Scientist: The target is a transglycosylase SLT domain-containing protein from Alicyclobacillaceae.

Target sequence: MLAGLIDLVFQPTFLQFVYPISYQPIIEREATLAKVDPNLVAAITRVESHFREDDISHAGAVGLMQLLPGTASWIAVQIGMPRPTALQLAQPSINIRLGSWYISYLLKMFHGRLPEAIAAYNAGPNRVSGWLQSNVWSGDEVSIEDIPVLETRHFVARVLYTYRLFHQLYT

Starting binder: DDDFDDDDDESLRAFLRAIRRRRREAYRTRVELFKQFFKQVLKGNGNISEEERKFLEQMVKDFAEDLDDLDKEEEELEQ

The predicted pose of the binder on its target:
Amino acid sequence: MLAGLIDLVFQPTFLQFVYPISYQPIIEREATLAKVDPNLVAAITRVESHFREDDISHAGAVGLMQLLPGTASWIAVQIGMPRPTALQLAQPSINIRLGSWYISYLLKMFHGRLPEAIAAYNAGPNRVSGWLQSNVWSGDEVSIEDIPVLETRHFVARVLYTYRLFHQLYT
Amino acid sequence: DDDFDDDDDESLRAFLRAIRRRRREAYRTRVELFKQFFKQVLKGNGNISEEERKFLEQMVKDFAEDLDDLDKEEEELEQ
Repeated sequence: MLAGLIDLVFQPTFLQFVYPISYQPIIEREATLAKVDPNLVAAITRVESHFREDDISHAGAVGLMQLLPGTASWIAVQIGMPRPTALQLAQPSINIRLGSWYISYLLKMFHGRLPEAIAAYNAGPNRVSGWLQSNVWSGDEVSIEDIPVLETRHFVARVLYTYRLFHQLYT
Repeated sequence: DDDFDDDDDESLRAFLRAIRRRRREAYRTRVELFKQFFKQVLKGNGNISEEERKFLEQMVKDFAEDLDDLDKEEEELEQ
């Protein structure tokens, strides 16, 4: 019986049940348009909101990818979109479009260095650049404990874990 | 015969809040069930490889972090 359980828990279809991706067609479309891996967008979405589109944080972050309204408005200007209302920002396709563009933008800013871009998604790029320039953090995953902000440290670890897992399960 | 008015927006908002709360509670229950299940698999299996053990241990850790997130969202108390 225990051997049968090990076979079950490592079945890809069982693990997809344990780690489902909601909004997969929207995520795939918007991530592809932003030229970012859909599994990275899915991982951020899982960690930020657990796929709850109606999530609003105490700090005012909105929706599936937990975008602050100010950040969302800035992104909208960058991509030639009207600035979204709070209600529009909560809509899955708008939220994921803006969030996918944002992580893509951060990846370019940090030269494809995934841990740095993920940290910047959570803490903001100026803070992460400051940590790198002052040598507080070397910018890699093995030194993640050097990230000064506990929330950002956990966010980077969880997104990288989820991203690799989704990459294995949903290729 | 009913007390229902067409423009009772507060009744609708209260209903939507209740649905969101039920969804959060359902998610918590699901995560607790998976966490306990995989802890039992780890406990009862001496023949798993080191790679399999690490994978399951990381899954249990990830579920524990989900539960911590839900706790923080429900409470302001710092740990």

The structures and binding effects are all computed predictions, presumably sensible estimates, and none is measured.

What does I48L/E52K do? The binder's loop residue I48 rests against target I6, and E52, in helix 2, against target F10.

Colleague: Predicted affinity increases, and this design becomes the reference. L48 only grazes target I6 and F10, while K52 keeps the F10 contact. Farther away, binder R23 gains a salt bridge to target E53. The local contacts don't explain the improvement.

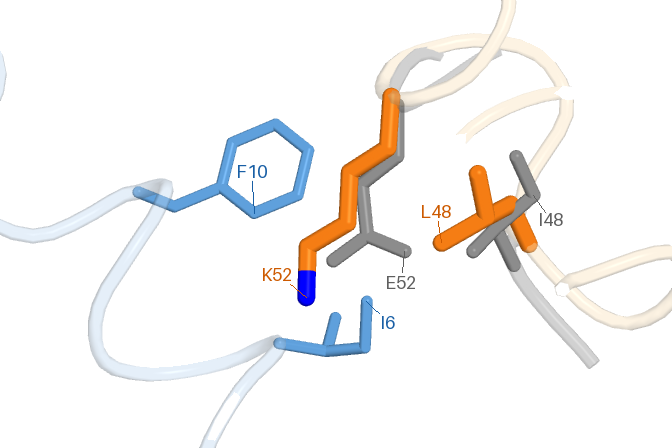
I48L/E52K beside target I6 and F10, with old side chains gray, new ones orange and target residues blue. Throughout, dashed lines are the polar contacts of just the one model drawn; some don't hold up in repeat predictions, and the text doesn't count them.

Scientist: What about F34I/D62Y? F34, in helix 1, lies against target F17 and V18. D62, in helix 2, forms salt bridges with target R46 and R158, hydrogen-bonds to Y19 and touches Y161.

Colleague: Predicted binding is reduced, so the reference stays. I34 hardly reaches target V18, and Y62 leans on target R158 and Y161 without the salt bridges or hydrogen bond. Lost hydrophobic contact and lost charge pairing could both contribute.

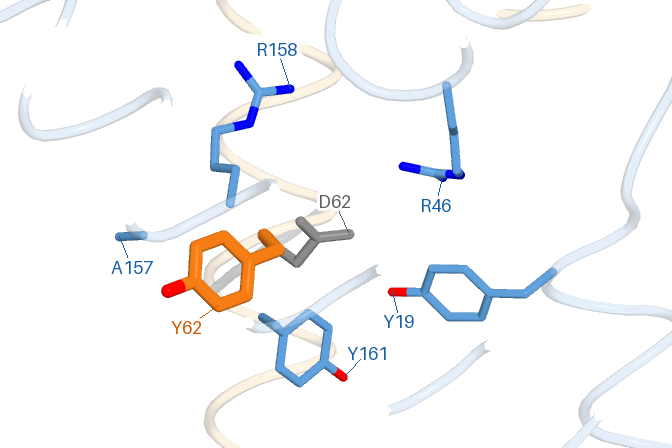
D62Y with target Y19, R46, R158 and Y161.

Scientist: And R24S/F37V, both in helix 1? R24 contacts target R52, and F37 covers target V9 and F14.

Colleague: The predicted effect is strongly negative, and neither is kept. S24 just brushes target R52, and V37 touches only target L5. Binder R30 also loses its hydrogen bond to the target's F17 backbone. Valine is probably too short to cover this hydrophobic patch, though R24S may share the blame.

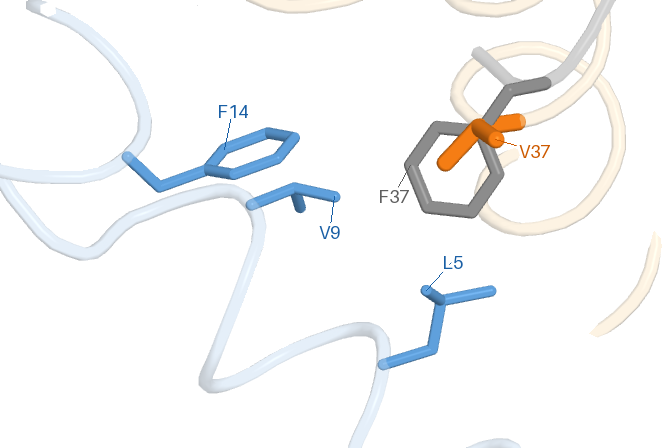
F37V with target L5, V9 and F14.

Scientist: How does F34M/F38V fare? F34 meets target F17 and V18, and F38, a turn along, meets target V9, F14 and V18.

Colleague: It is predicted to bind far more weakly and is dropped. M34 retains both partners, but V38 has no stable contact with the target. That suggests the missing ring at 38 is the larger cost, although the mutations aren't separated.

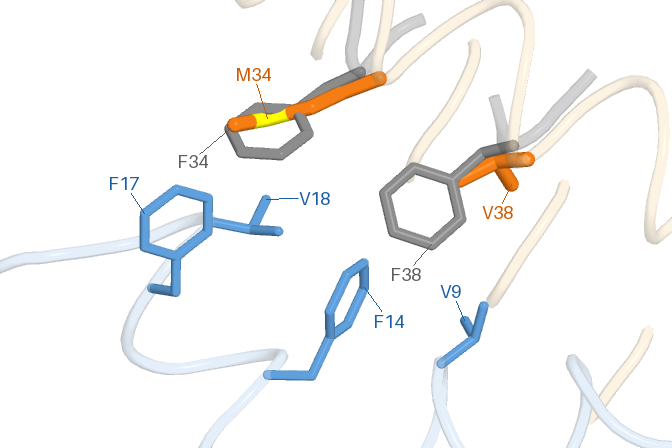
F34M/F38V with target V9, F14, F17 and V18.

Scientist: What happens with F34W/M59I? F34 again starts on target F17 and V18, while M59, in helix 2, touches target L15 and Y19.

Colleague: Predicted binding is improved, and both mutations enter the reference. W34 keeps target F17 and V18 and adds F14, whereas I59 holds only target Y19. The larger ring plausibly buries more hydrophobic surface than phenylalanine, isoleucine or methionine, but M59I may also help.

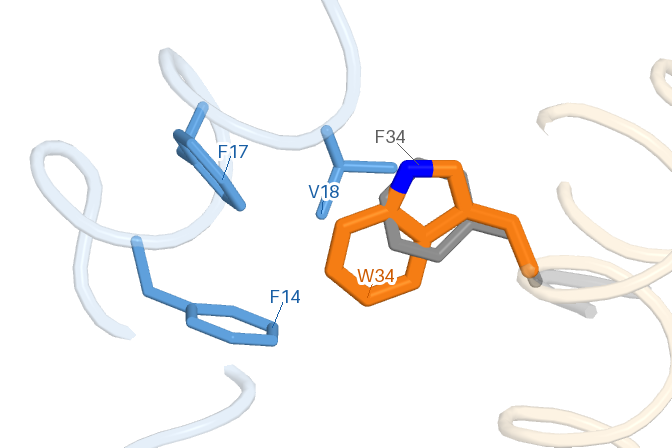
F34W with target F14, F17 and V18.

Scientist: Consider I19K/E76A. I19, in helix 1, grazes target D54. E76, near the end of helix 2, touches target H58 and makes a backbone hydrogen bond with it.

Colleague: This design is superior by the score and becomes the reference. K19 forms a salt bridge with target D54, and A76 stays against target H58. Binder E73 leaves both its salt bridge with target R52 and its like-charged neighbor, target D55. A better charge match to this acidic loop may explain the gain, since the pair adds a positive charge and removes a negative one.

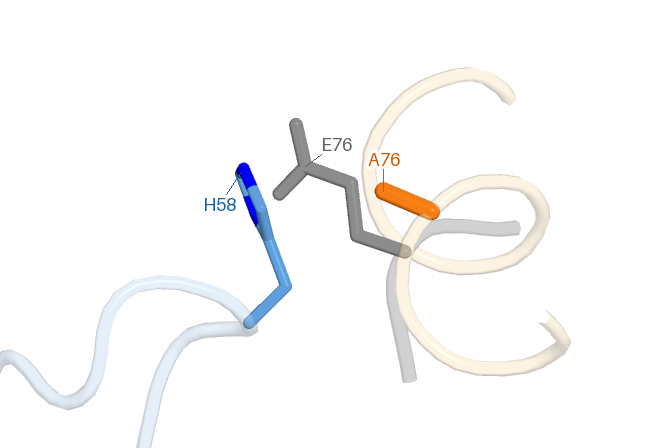
E76A with target H58.

Scientist: What of R23Y/E73K? R23, in helix 1, touches target R52 and pairs with E53 and D54. E73, in helix 2, now lies against target S57 and H58, hydrogen-bonding to that histidine's backbone and side chain.

Colleague: Predicted affinity decreases, and the reference holds. Y23 keeps only target R52. K73 turns to target D55 for a salt bridge and the E48 backbone for a hydrogen bond. These apparently don't make up for the lost interactions along the loop.

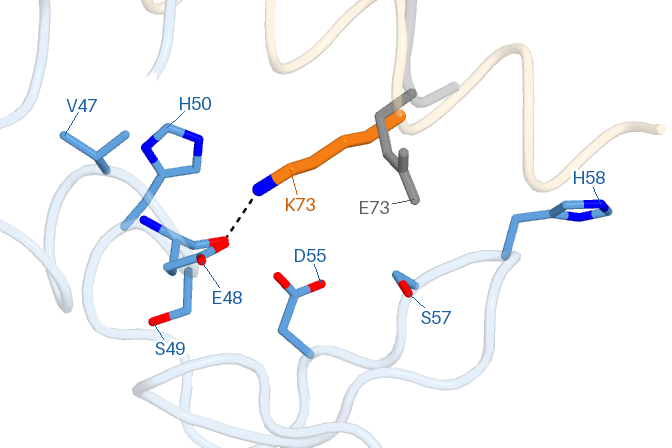
E73K with target E48, D55, S57 and H58.

Scientist: And E65D/D66T, in helix 2? Both original residues form salt bridges with target R158, and D66 also pairs with target R46 and touches H50.

Colleague: Predicted binding is essentially unchanged, so the reference stays. D65 still touches target R158, while T66 hydrogen-bonds to it and remains on target H50. The salt bridges at these positions seem dispensable, perhaps because binder D62 and D69 still supply negative charge.

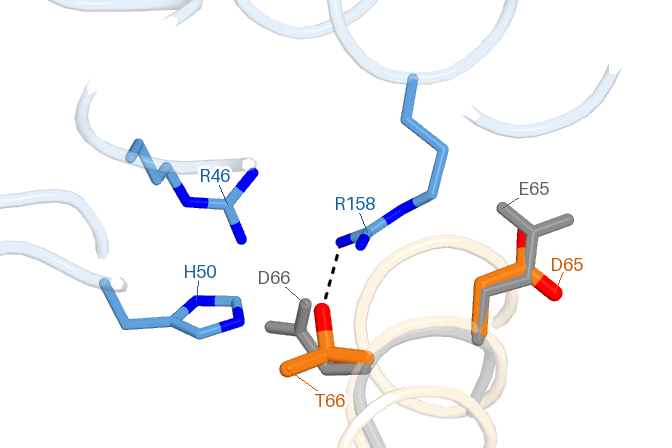
E65D/D66T with target R46, H50 and R158.

Scientist: How about R30E/E73Y? R30, in helix 1, hydrogen-bonds to the target's F17 backbone, and E73 engages target S57 and H58.

Colleague: The design is inferior by the score and is set aside. E30 makes no lasting contact, as expected of a carboxylate that cannot donate that hydrogen bond. Y73 rests on target I56 and S57 and bonds to the I56 backbone, giving up H58. From this pair alone, either loss could be responsible.

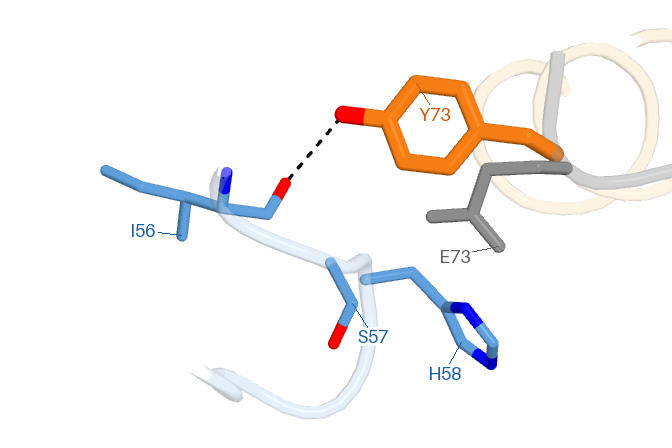
E73Y with target I56, S57 and H58.

Scientist: What does F37M/D69N do? F37 now spans target L5, V9 and F14, and D69, in helix 2, forms a salt bridge with target R158.

Colleague: Predicted affinity decreases sharply, and neither is retained. M37 reaches target L5 and F14 but misses V9, and neutral N69 scarcely meets target R158. Like valine, methionine may cover the patch less well than phenylalanine, though the lost salt bridge could matter too.

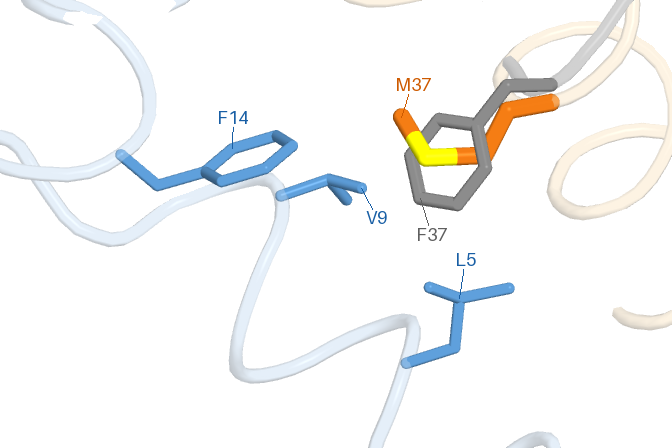
F37M with target L5, V9 and F14.

Scientist: And R24V/E65K? In this reference R24 only skims target R52 and D55, while E65 pairs with target R158.

Colleague: The predicted effect is negative, leaving the reference in place. V24 contacts target R52. K65 hydrogen-bonds to target H154 and lies against R158, and binder R23 loses its salt bridge to target E53. Since aspartate at 65 is tolerated without a salt bridge, positive charge beside the arginine may be the problem, or else the change at 24.

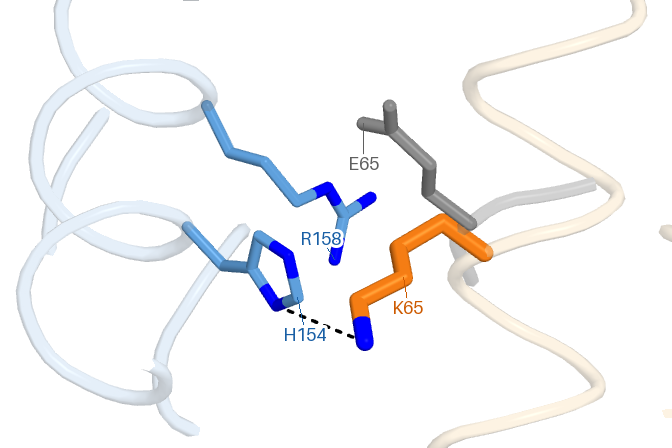
E65K with target H154 and R158.

Scientist: What about F38Y/E73N? F38 sits among target V9, F14 and V18, and E73 against target S57 and H58.

Colleague: Predicted binding is greatly reduced, and the design is discarded. The binder shifts on the target, leaving Y38 without a consistent partner, while N73 hydrogen-bonds to target D55 and the I56 backbone. Tyrosine's hydroxyl may fit poorly in that nonpolar site, but either mutation could drive the shift.

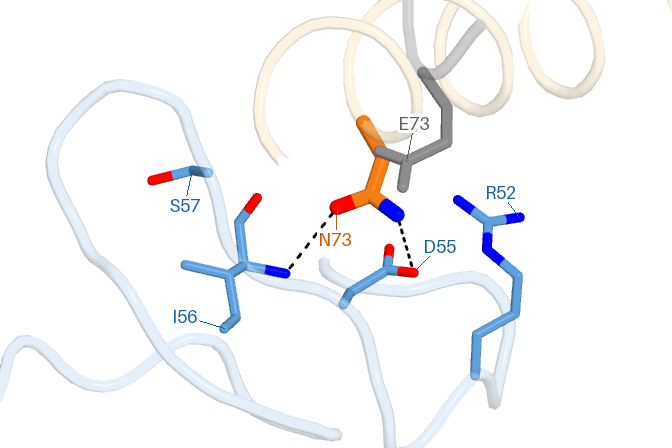
E73N with target R52, D55, I56 and S57, the old binder overlaid on the new pose.

Scientist: How does R24W/L56A turn out? R24 lightly touches target R52 and D55, and L56, in helix 2, rests on target F10.

Colleague: It is far inferior by the score, so the reference stands. W24 lies against target R52, while binder R20 and R23 lose contacts with that loop. A56 still touches target F10. Alanine probably buries less of the ring, and bulky tryptophan may disturb its neighbors.

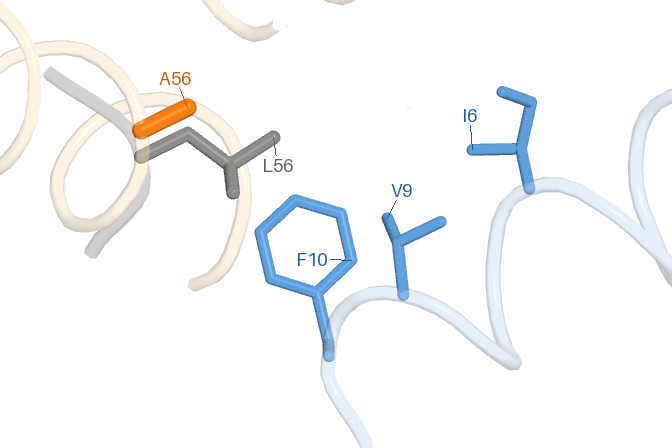
L56A with target I6, V9 and F10.

Scientist: And R24I/A76V? R24 has those same light contacts, and A76 touches target H58.

Colleague: This design is predicted to bind more weakly and isn't kept. I24 meets target R52 and V76 stays on target H58, but binder E73 loses its bond to the H58 backbone and sits near acidic target D55. That rearrangement may be costly, and both new residues are beta-branched, which helices tend to disfavor.

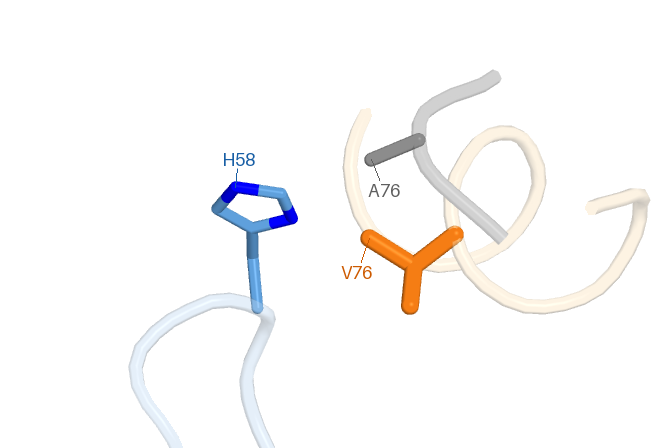
A76V with target H58, the old binder overlaid on the new pose.

Scientist: What happens with R24K/E73K? R24 starts at the edge of target R52 and D55, and E73 on target S57 and H58.

Colleague: Predicted affinity decreases, and neither carries forward. Both lysines form salt bridges with target D55, but K24 is also near positive target R52. K73 again trades target H58 for the E48 backbone, and binder D69 loses its salt bridge to target R158. The new pairings seem to cost more than they return.

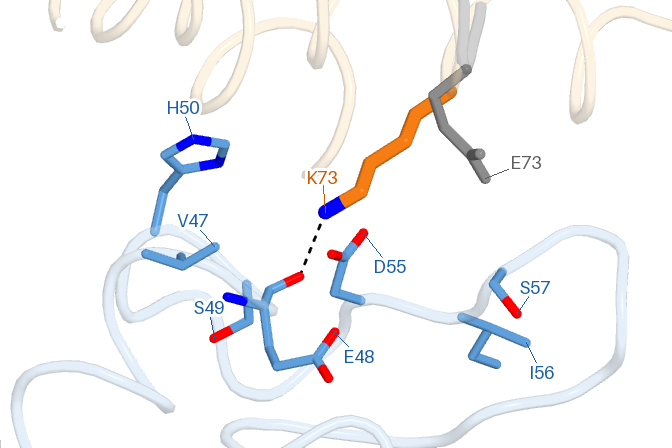
E73K with target E48, D55, I56 and S57.

Scientist: Consider D62N/E73L. D62 pairs with target R46 and R158 and contacts Y19 and Y161, while E73 hydrogen-bonds to target H58.

Colleague: Predicted binding is reduced, so the reference remains. N62 keeps target Y19 and Y161 but loses the salt bridges. L73 merely brushes target R52 and D55, and binder A76 comes off target H58. Both charges may be useful, though their shares can't be separated.

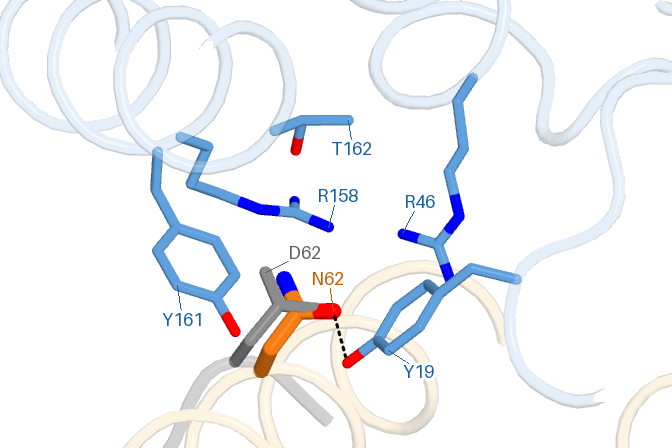
D62N with target Y19, R46, R158 and Y161.

Scientist: What about R30E/K52Q? R30 bonds to the target's F17 backbone, and K52 lies against target F10.

Colleague: The predicted effect is about neutral, and the reference is retained. E30 again has no stable partner, while Q52 stays on target F10. Unless the mutations offset each other, the R30 hydrogen bond matters little, which points to E73Y as the likelier cost in R30E/E73Y.

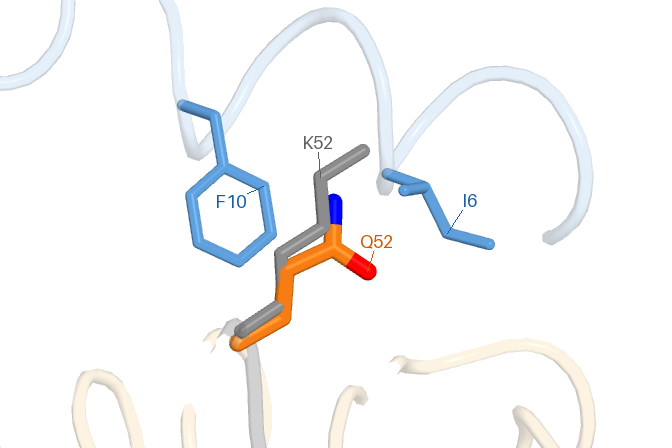
K52Q with target I6 and F10.

Scientist: Which design is best overall?

Colleague: The one carrying I19K/F34W/I48L/E52K/M59I/E76A. It is predicted to bind far more tightly than the starting binder, and its interface is modelled with confidence.

Final binder: DDDFDDDDDESLRAFLRAKRRRRREAYRTRVELWKQFFKQVLKGNGNLSEEKRKFLEQIVKDFAEDLDDLDKEEEALEQ

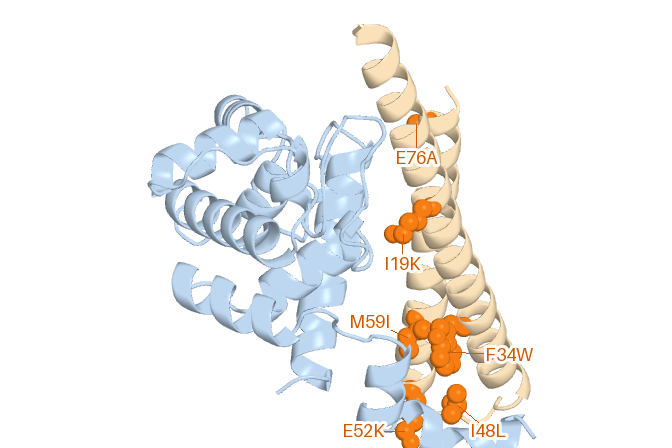
The whole final complex, with the target pale blue, the binder pale orange and side chains that differ from the start as orange spheres.

Scientist: So what does this target want from a binder?

Colleague: The mutations all come in pairs, so individual preferences are inferences. The predictions favor large hydrophobic side chains over target L5, V9, F10, F14, F17 and V18: tryptophan at binder position 34, phenylalanine at 37 and 38, and leucine at 56. Every large predicted loss involves replacing F37, F38 or L56, so avoid shrinking them or adding a hydroxyl at 38. Binder F55 and F63 extend this surface but are untested.

Facing target R46 and R158, the predictions favor acidic binder residues, particularly D62 and D69. Positions 65 and 66 tolerate aspartate and threonine together, while lysine at 65 looks unfavorable. Elsewhere, binder positions 30 and 52 appear permissive.

Along the target loop from R52 to H58, they favor binder K19 and R23 against the acidic residues, a small alanine at 76, and E73 hydrogen-bonded to target H58. Every design replacing binder R24 or E73 has lower predicted affinity, so both are best kept, even when a substitute offers a new salt bridge.